# Designing a minibinder for a STAS/SEC14 domain-containing protein

The target is a STAS/SEC14 domain-containing protein from Cyanophyceae, possibly a single domain of it. Its site is mostly helical and combines hydrophobic side chains with polar and charged ones.

Target sequence: MAQSINLDIPDSIVQQAQQLASQSQQRIEDVLVERLTHSFTEHPVETLPDSQILALCNMQLDEQQQETLNTLTEKQREDDLTPADSQELQFLMGLYRRGLLRKAKALKIAVERGLLPPLSAA

Starting binder, 91 residues: SREELKRRLRELVAERRSGRGDAAEVDREIEWVLFQLNMRGLISRPFTSAEEQARFRRRNGLEEPIKAMAAELTSPEVDDSEVEAFIRYLN

Modelled complex:
């Protein structure tokens, strides 16, 4: 169960969070919680061993999550989401967003470490 | 197809790194292709336009991660062989 706390947040942070919230059509509170959760629960990709870097390069949602997300995004495109659907979409889309950012970073690190051999020249 | 998208991405990245053309338009095309390559399971109907895809990305908070990926590919710190390796692992 989540707890409620009151914070005094610097104006510049609020402005950035509001811009992200508007761009993603989220509440500012959701953006802030997502950013804080990410900060406290994930290790920096740069510190991971090579095998974990390569695993992240290929990371995807599992098949059930992908199927559910697909159903919800098609409903979103048709403006056919219920409030419950919208909450589930936000959760799964959050997982997808965070996964994609980590994948992008992992690919950069894999290149820097020389873990991805180039294709044969044509 | 996935291979056609990868070929297009290589062309766009080369164009962007050369500095020729309209950088903003090239960046938008790179982002479009990157999203297509990474959207496995995300949608079932293709987008009818790049504008529809961009709106979907904005609505769902996907602009930041796609732009981050595009920045990796167009970075001056990355050479052509590294770009190729990156694109290969977008599967």
């Amino acid at each position: 169960m989540a707890q409620s706390i009151n914070l005094d947040i610097p104006d510049s942070i609020v402005q950035q969070a509001q811009q992200l919230a508007s761009q993603s059509q989220q509440r500012i509170e959701d953006v802030l919680v997502e950013r804080l959760t990410h900060s406290f629960t994930e290790h920096p990709v740069e510190t991971l061993p090579d095998s974990q870097i390569l695993a992240l390069c290929n990371m995807q949602l599992d098949e059930q999550q992908q199927e559910t997300l697909n159903t919800l995004t098609e409903k979103q495109r048709e403006d056919d989401l219920t409030p419950a659907d919208s909450q589930e979409l936000q959760f799964l889309m959050g997982l997808y967003r965070r996964g994609l950012l980590r994948k992008a970073k992992a690919l950069k690190i894999a290149v820097e470490r020389g873990l991805l051999p180039p294709l044969s020249a044509a | 197809s996935r291979e056609e998208l990868k070929r297009r991405l290589r062309e766009l990245v080369a164009e962007r790194r050369s500095g020729r053309g309209d950088a903003a338009e090239v960046d938008r095309e790179i982002e479009w292709v990157l999203f297509q390559l990474n959207m496995r399971g995300l949608i079932s109907r293709p987008f009818t336009s790049a504008e529809e895809q961009a709106r979907f990305r904005r609505r769902n908070g996907l602009e930041e991660p796609i732009k981050a990926m595009a920045a990796e590919l167009t970075s001056p710190e990355v050479d052509d062989s590294e770009v190729e390796a990156f694109i290969r692992y977008l599967n």

Nothing here comes from an experiment: all structures and effects on binding are a model's predictions. Each mutant is made from, and compared with, the working design, meaning the best binder so far.

## R45Q and E64D

What happens to binding when the binder carries R45Q and E64D? It probably deteriorates sharply.

Binder loop residue R45 forms salt bridges with target E74 and E78, while E64 in helix 4 pairs with target R35. Glutamine lacks the charge and aspartate has less reach, so either could hurt. The mutant cannot be placed reliably on the target, leaving the cause open.

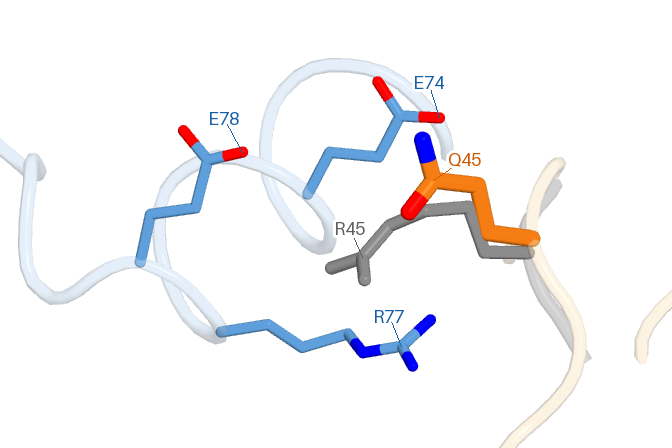
R45Q near target E74, R77 and E78, with the old side chain gray, the new one orange and target residues blue. The close-ups each come from a single predicted structure, whose polar contacts are dashed; the text counts only contacts that most of the models share.

## R45K and A85L

Would the R45K and A85L mutant bind better or worse than the working design? Neither; it is predicted to bind about the same.

Lysine keeps the salt bridge to target E78 and the backbone hydrogen bond to R77, but lets go of E74. In binder helix 5, the larger L85 reaches target L119 as well as L116. These changes may be minor or may cancel, and neither is kept.

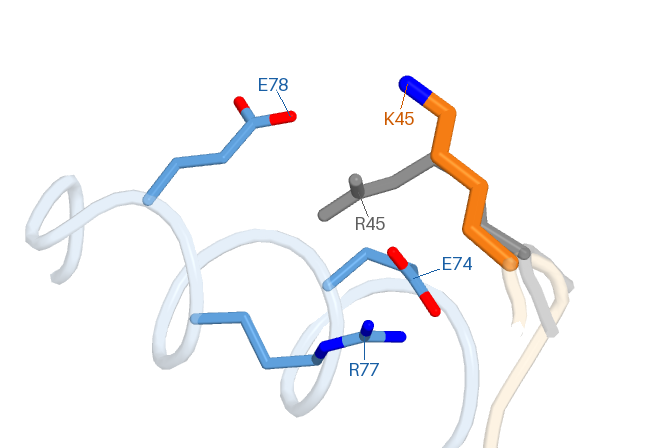
R45K beside target E74, R77 and E78.

## E52M and E72R

Is predicted binding increased, decreased or unchanged by E52M and E72R? Essentially unchanged.

E52M in helix 3 removes a salt bridge to target R77. In helix 4, binder R72 lies against target K108 as the glutamate does, now bringing like charges together. The pair appears tolerated despite the less favorable charges, but the starting design stays.

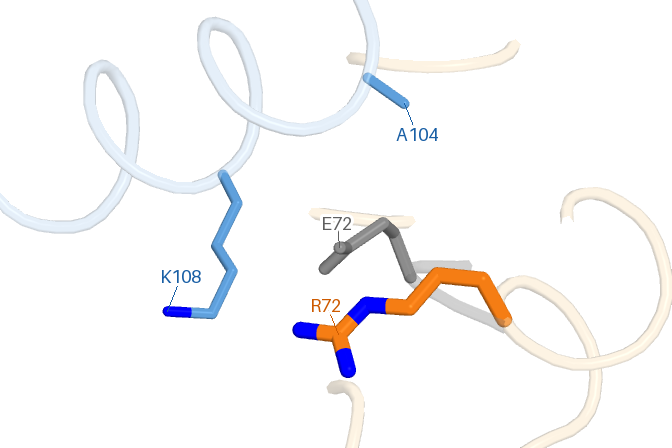
E72R with target A104 and K108.

## I43Q, F47L and L62F

Would I43Q, F47L and L62F be expected to raise or lower binding? Lower it, most likely, and by a lot.

In the binder's loop, I43 makes a backbone hydrogen bond to target N70, and F47 rests on target R77. Helix 4 sets L62 against target M93, Y96 and R97. Reshaping these side chains may spoil the fit, but there is no dependable model of the complex to show how.

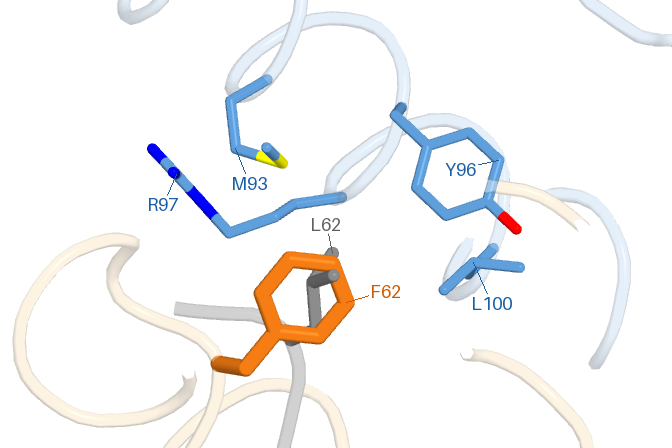
L62F among target M93, Y96, R97 and L100.

## L42F and V78L

Are L42F and V78L an upgrade? Yes, a predicted upgrade, and both enter the working design.

Binder loop residue L42 touches target L69, M93 and Y96. Phenylalanine keeps L69 and Y96 and exchanges M93 for packing against N70 and T73. In another loop, L78 reaches target K108, whereas valine has no lasting contact. Binder E72 also gains salt bridges to target K105 and K108. Larger hydrophobic side chains plausibly cover the surface better, though neither mutation can be credited alone.

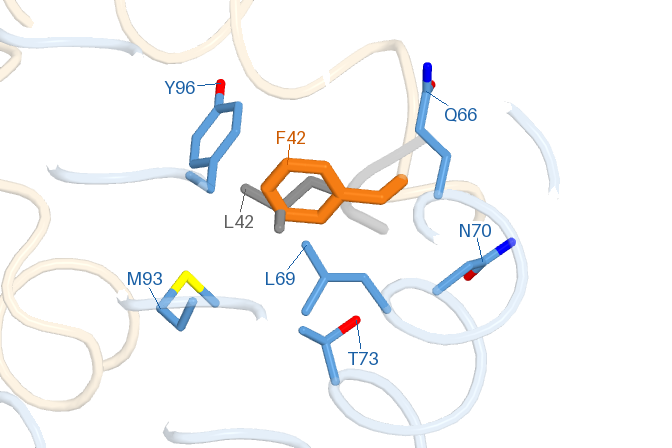
L42F with target L69, N70, T73, M93 and Y96.

## R58Y and M69L

What happens to binding with R58Y and M69L? It probably deteriorates.

Position 58 in helix 3 has no stable target contact with either side chain. In helix 4, M69 spans target L100 and A104, while the shorter, branched leucine touches only A104. That loss may contribute, as may the disappearance of salt bridges from binder E72 and E77 to the target's lysines.

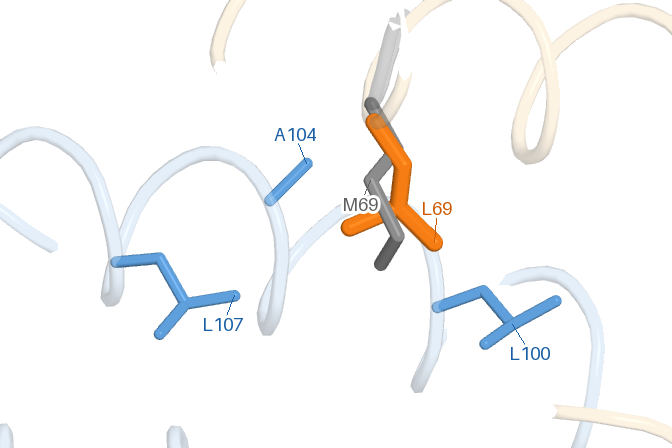
M69L near target L100, A104 and L107.

## P65Y, E77W and A85W

Would the P65Y, E77W and A85W mutant bind better or worse? Far worse, by prediction.

The compact P65 in helix 4 sits on target L100 and L101; tyrosine meets R97 instead. E77W removes a binder loop's salt bridge to target K108, and W85 reaches target L119 where alanine only grazes V111 and L116. The whole binder shifts, suggesting that the interface cannot take these bulky rings together.

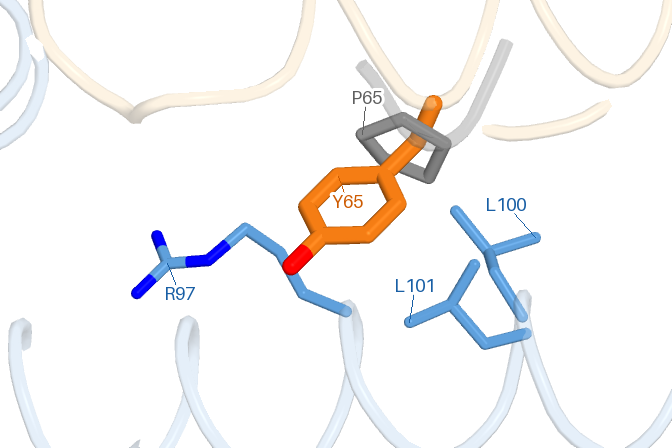
P65Y beside target R97, L100 and L101.

## L62F and L78Y

Is modelled binding increased, decreased or unchanged by L62F and L78Y? Greatly decreased.

Binder F62 retains target M93 and Y96 and adds R97. Y78 only brushes target K108, against which leucine packs, and salt bridges from binder E72 to target K105 and binder E77 to target K108 vanish. Either ring could disturb the fit, though the contacts hardly explain so large a drop.

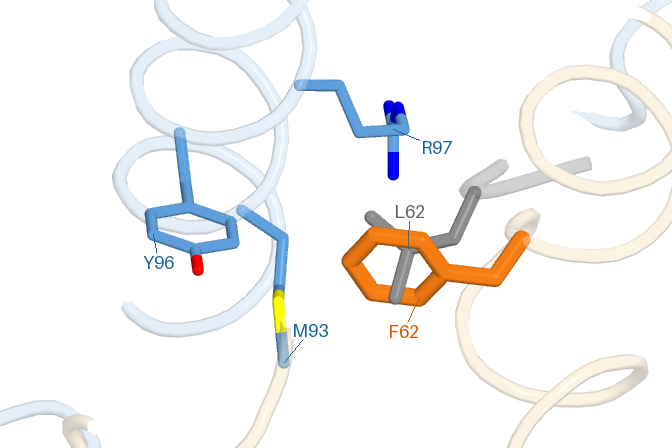
L62F with target M93, Y96 and R97.

## L62W and R88L

Would L62W and R88L be expected to raise or lower binding? Lower it, most likely.

Tryptophan adds target R97 and L100 to the leucine's partners, and L88 in helix 5 firms up a faint contact with target L119. However, binder M39 loses target Y96 and binder P65 loses target L100. Every mutant with an aromatic at binder position 62 fares poorly, so a ring may displace its neighbors, although it is never tested alone.

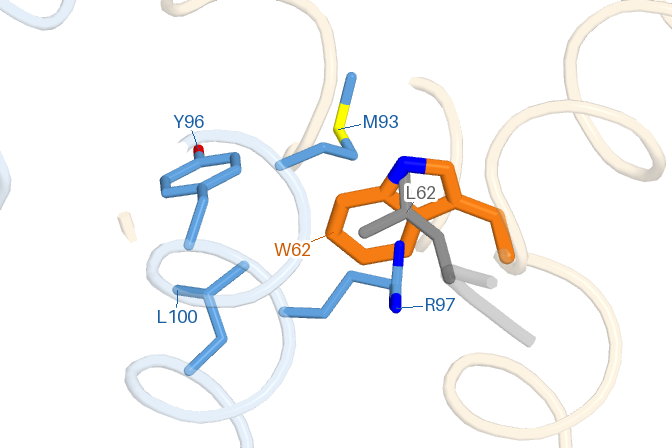
L62W among target M93, Y96, R97 and L100.

## M39L, E52V and E82H

Are M39L, E52V and E82H an upgrade? No, a predicted downgrade.

Binder loop position 39 still touches target Y96. V52 cannot form the salt bridge to target R77, and H82 in helix 5 trades packing against target V111 for a glancing contact with L116. Binder F56 also loses target R77. Since the E52M mutant holds level without that salt bridge, accumulated losses seem a likelier cause than the bridge alone.

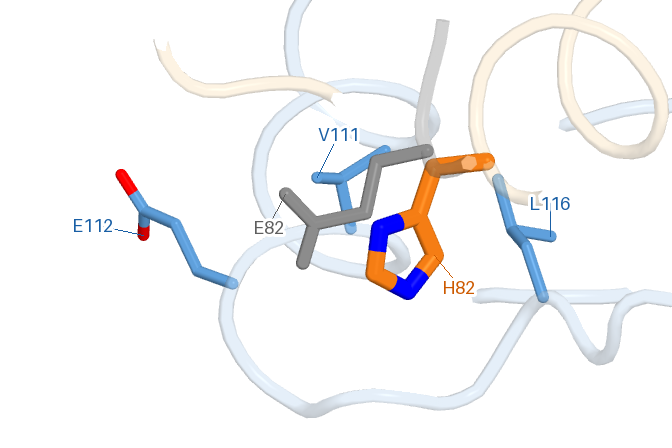
E82H near target V111, E112 and L116.

## R59H and A85F

What happens to binding when the binder carries R59H and A85F? It probably weakens.

In helix 3, R59 hydrogen-bonds to the backbone of target Q76 and pairs with D79. The shorter, largely neutral histidine still engages Q76 but loses the salt bridge. Binder F85 spreads over target A110, L116, P117 and L119, well beyond alanine's reach. This extra packing apparently fails to offset the losses, which include salt bridges to target K105 and K108.

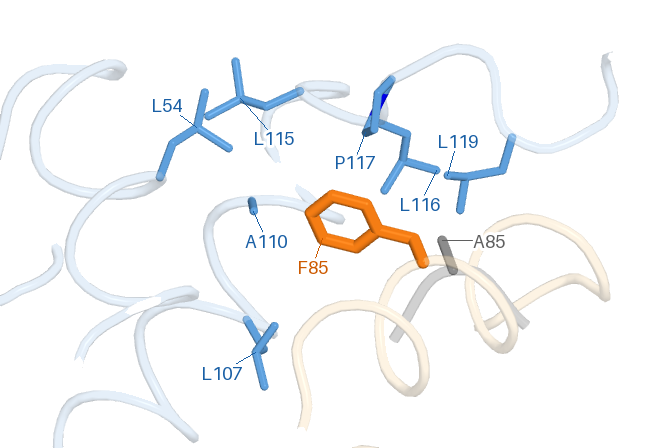
A85F with target A110, L116, P117 and L119.

## E52I and E82G

Would the E52I and E82G mutant bind better or worse? Neither; expect about the same, so the working design stands.

Isoleucine gives up the salt bridge to target R77, and glycine, having no side chain, leaves little contact with target V111. Binder L78 now touches V111 and may compensate. Again, the charge at binder position 52 looks dispensable.

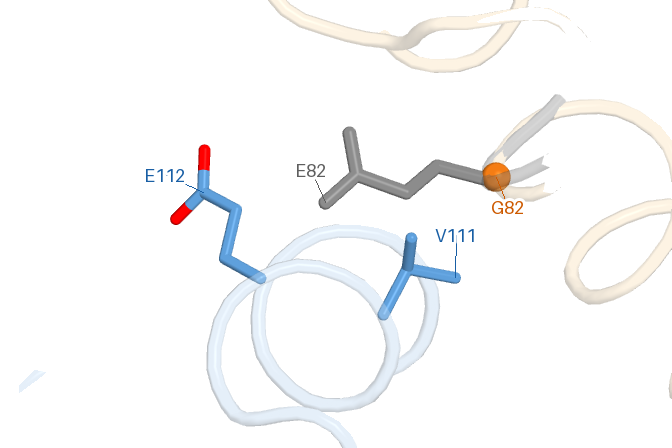
E82G beside target V111 and E112.

## S44D, F47P and N60H

Is computed binding increased, decreased or unchanged by S44D, F47P and N60H? Decreased.

In the binder's loop, D44 builds on serine's hydrogen bond to target N70, but P47 loses phenylalanine's contact with target R77. In helix 3, H60 preserves asparagine's contacts with target Q76, M93 and R97 and adds L89. Binder F42 stops packing against target N70 and T73. Proline may distort the loop, though its effect is not isolated.

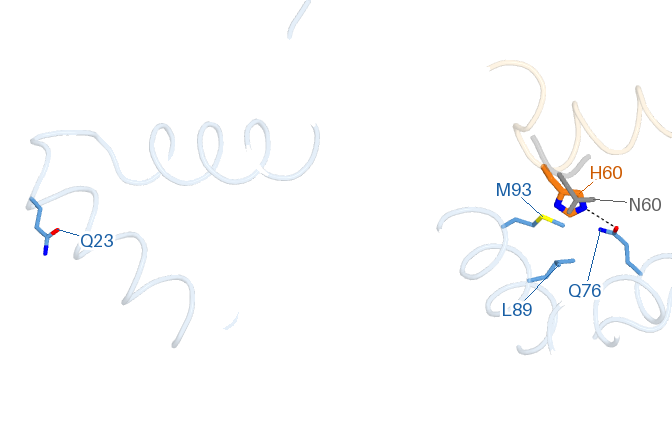
N60H with target Q23, Q76, L89 and M93.

## N60D, A85M and F86Q

Would N60D, A85M and F86Q be expected to raise or lower binding? Most likely lower it severely.

N60D puts a charge where asparagine hydrogen-bonds to target Q76 and lies against M93. In helix 5, A85M enlarges a marginal residue, and F86Q replaces a ring resting on target L107 and K108 with an amide. Burying charged or polar groups could be costly, but the mutant's position is too uncertain to read new contacts.

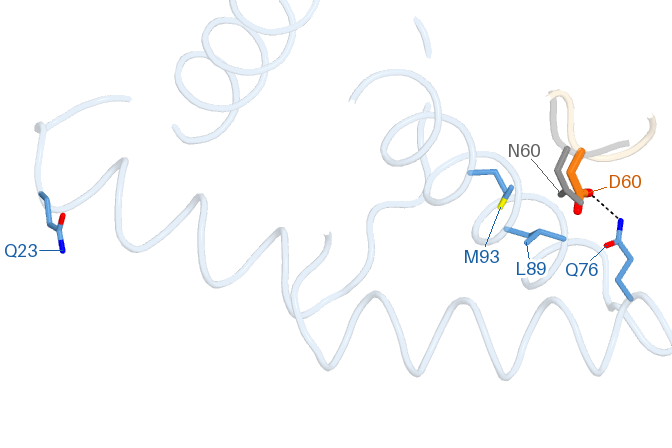
N60D near target Q23, Q76, L89 and M93.

## R59E, E77A and F86D

Are R59E, E77A and F86D an upgrade? No, a large predicted downgrade.

R59E reverses the charge that pairs with target D79 and leaves only a trace of contact with Q76. E77A removes the salt bridge to target K108. Binder D86 loses the ring's packing against target L107 and scarcely reaches A104 and K108. The binder shifts, plausibly because charge pairing and hydrophobic cover fail together.

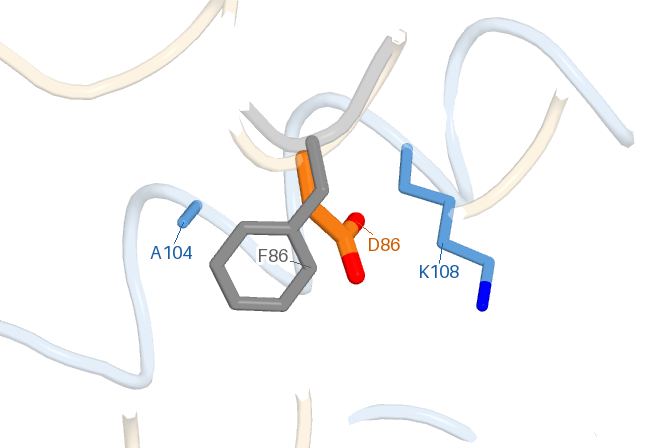
F86D with target A104 and K108, the old binder superimposed on the new pose.

## R40Q, E82Q and Y89L

What happens to binding with R40Q, E82Q and Y89L? It probably improves, and all three are kept.

Binder loop residue R40 has no lasting contact in the working design, whereas glutamine nestles against target Q60 and Y96 and hydrogen-bonds to the L61 backbone. Binder Q82 still touches target V111. In helix 5, Y89L exchanges target L116 for L107 and P117. Binder F35, N38 and G41 also gain contacts with target Y96, K103 and Q66, respectively. A neutral amide and a compact hydrophobe may seat the binder better, but their separate contributions are unknown.

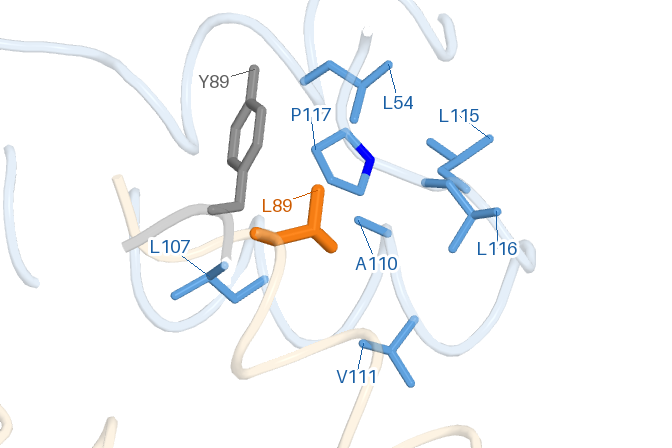
Y89L among target L107, V111, L116 and P117.

## The resulting design

The best design overall carries L42F, V78L, R40Q, E82Q and Y89L. It is predicted to bind far better than the start, and its interface is modelled with confidence.

Final sequence: SREELKRRLRELVAERRSGRGDAAEVDREIEWVLFQLNMQGFISRPFTSAEEQARFRRRNGLEEPIKAMAAELTSPELDDSQVEAFIRLLN

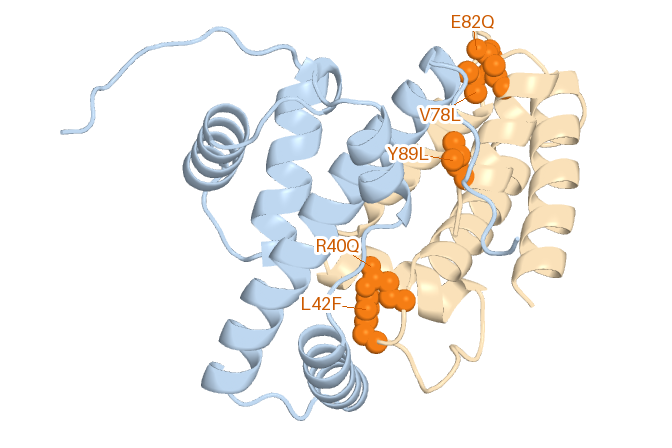
The final complex, with the target pale blue, the binder pale orange and side chains that differ from the start as orange spheres.

## What this target wants from a binder

Because the mutations come in groups, preferences at single positions are inferences. Along target M93, Y96, L100 and L101, the predictions favor nonaromatic hydrophobic residues in binder helix 4: L62, P65, I66 and M69. Rings suit binder position 42, by target L69 and Y96, and position 86, by target L107 and V111, with binder L89 nearby. Leucine is also favored at binder position 78, though it has no steady contact in the final complex.

On the polar side, the predictions favor positive residues at binder positions 45 and 59, facing target E74, E78 and D79, with binder F47 against target R77. Neutral amides at binder positions 40 and 60 supply hydrogen bonds. Binder positions 52 and 82 look more permissive.

The predictions disfavor mutants that put aromatics at binder position 62, 65, 78 or 85, remove the positive charge at 45 or 59, or make 86 polar. A bigger side chain often touches more of the target while the design as a whole is predicted to bind less well.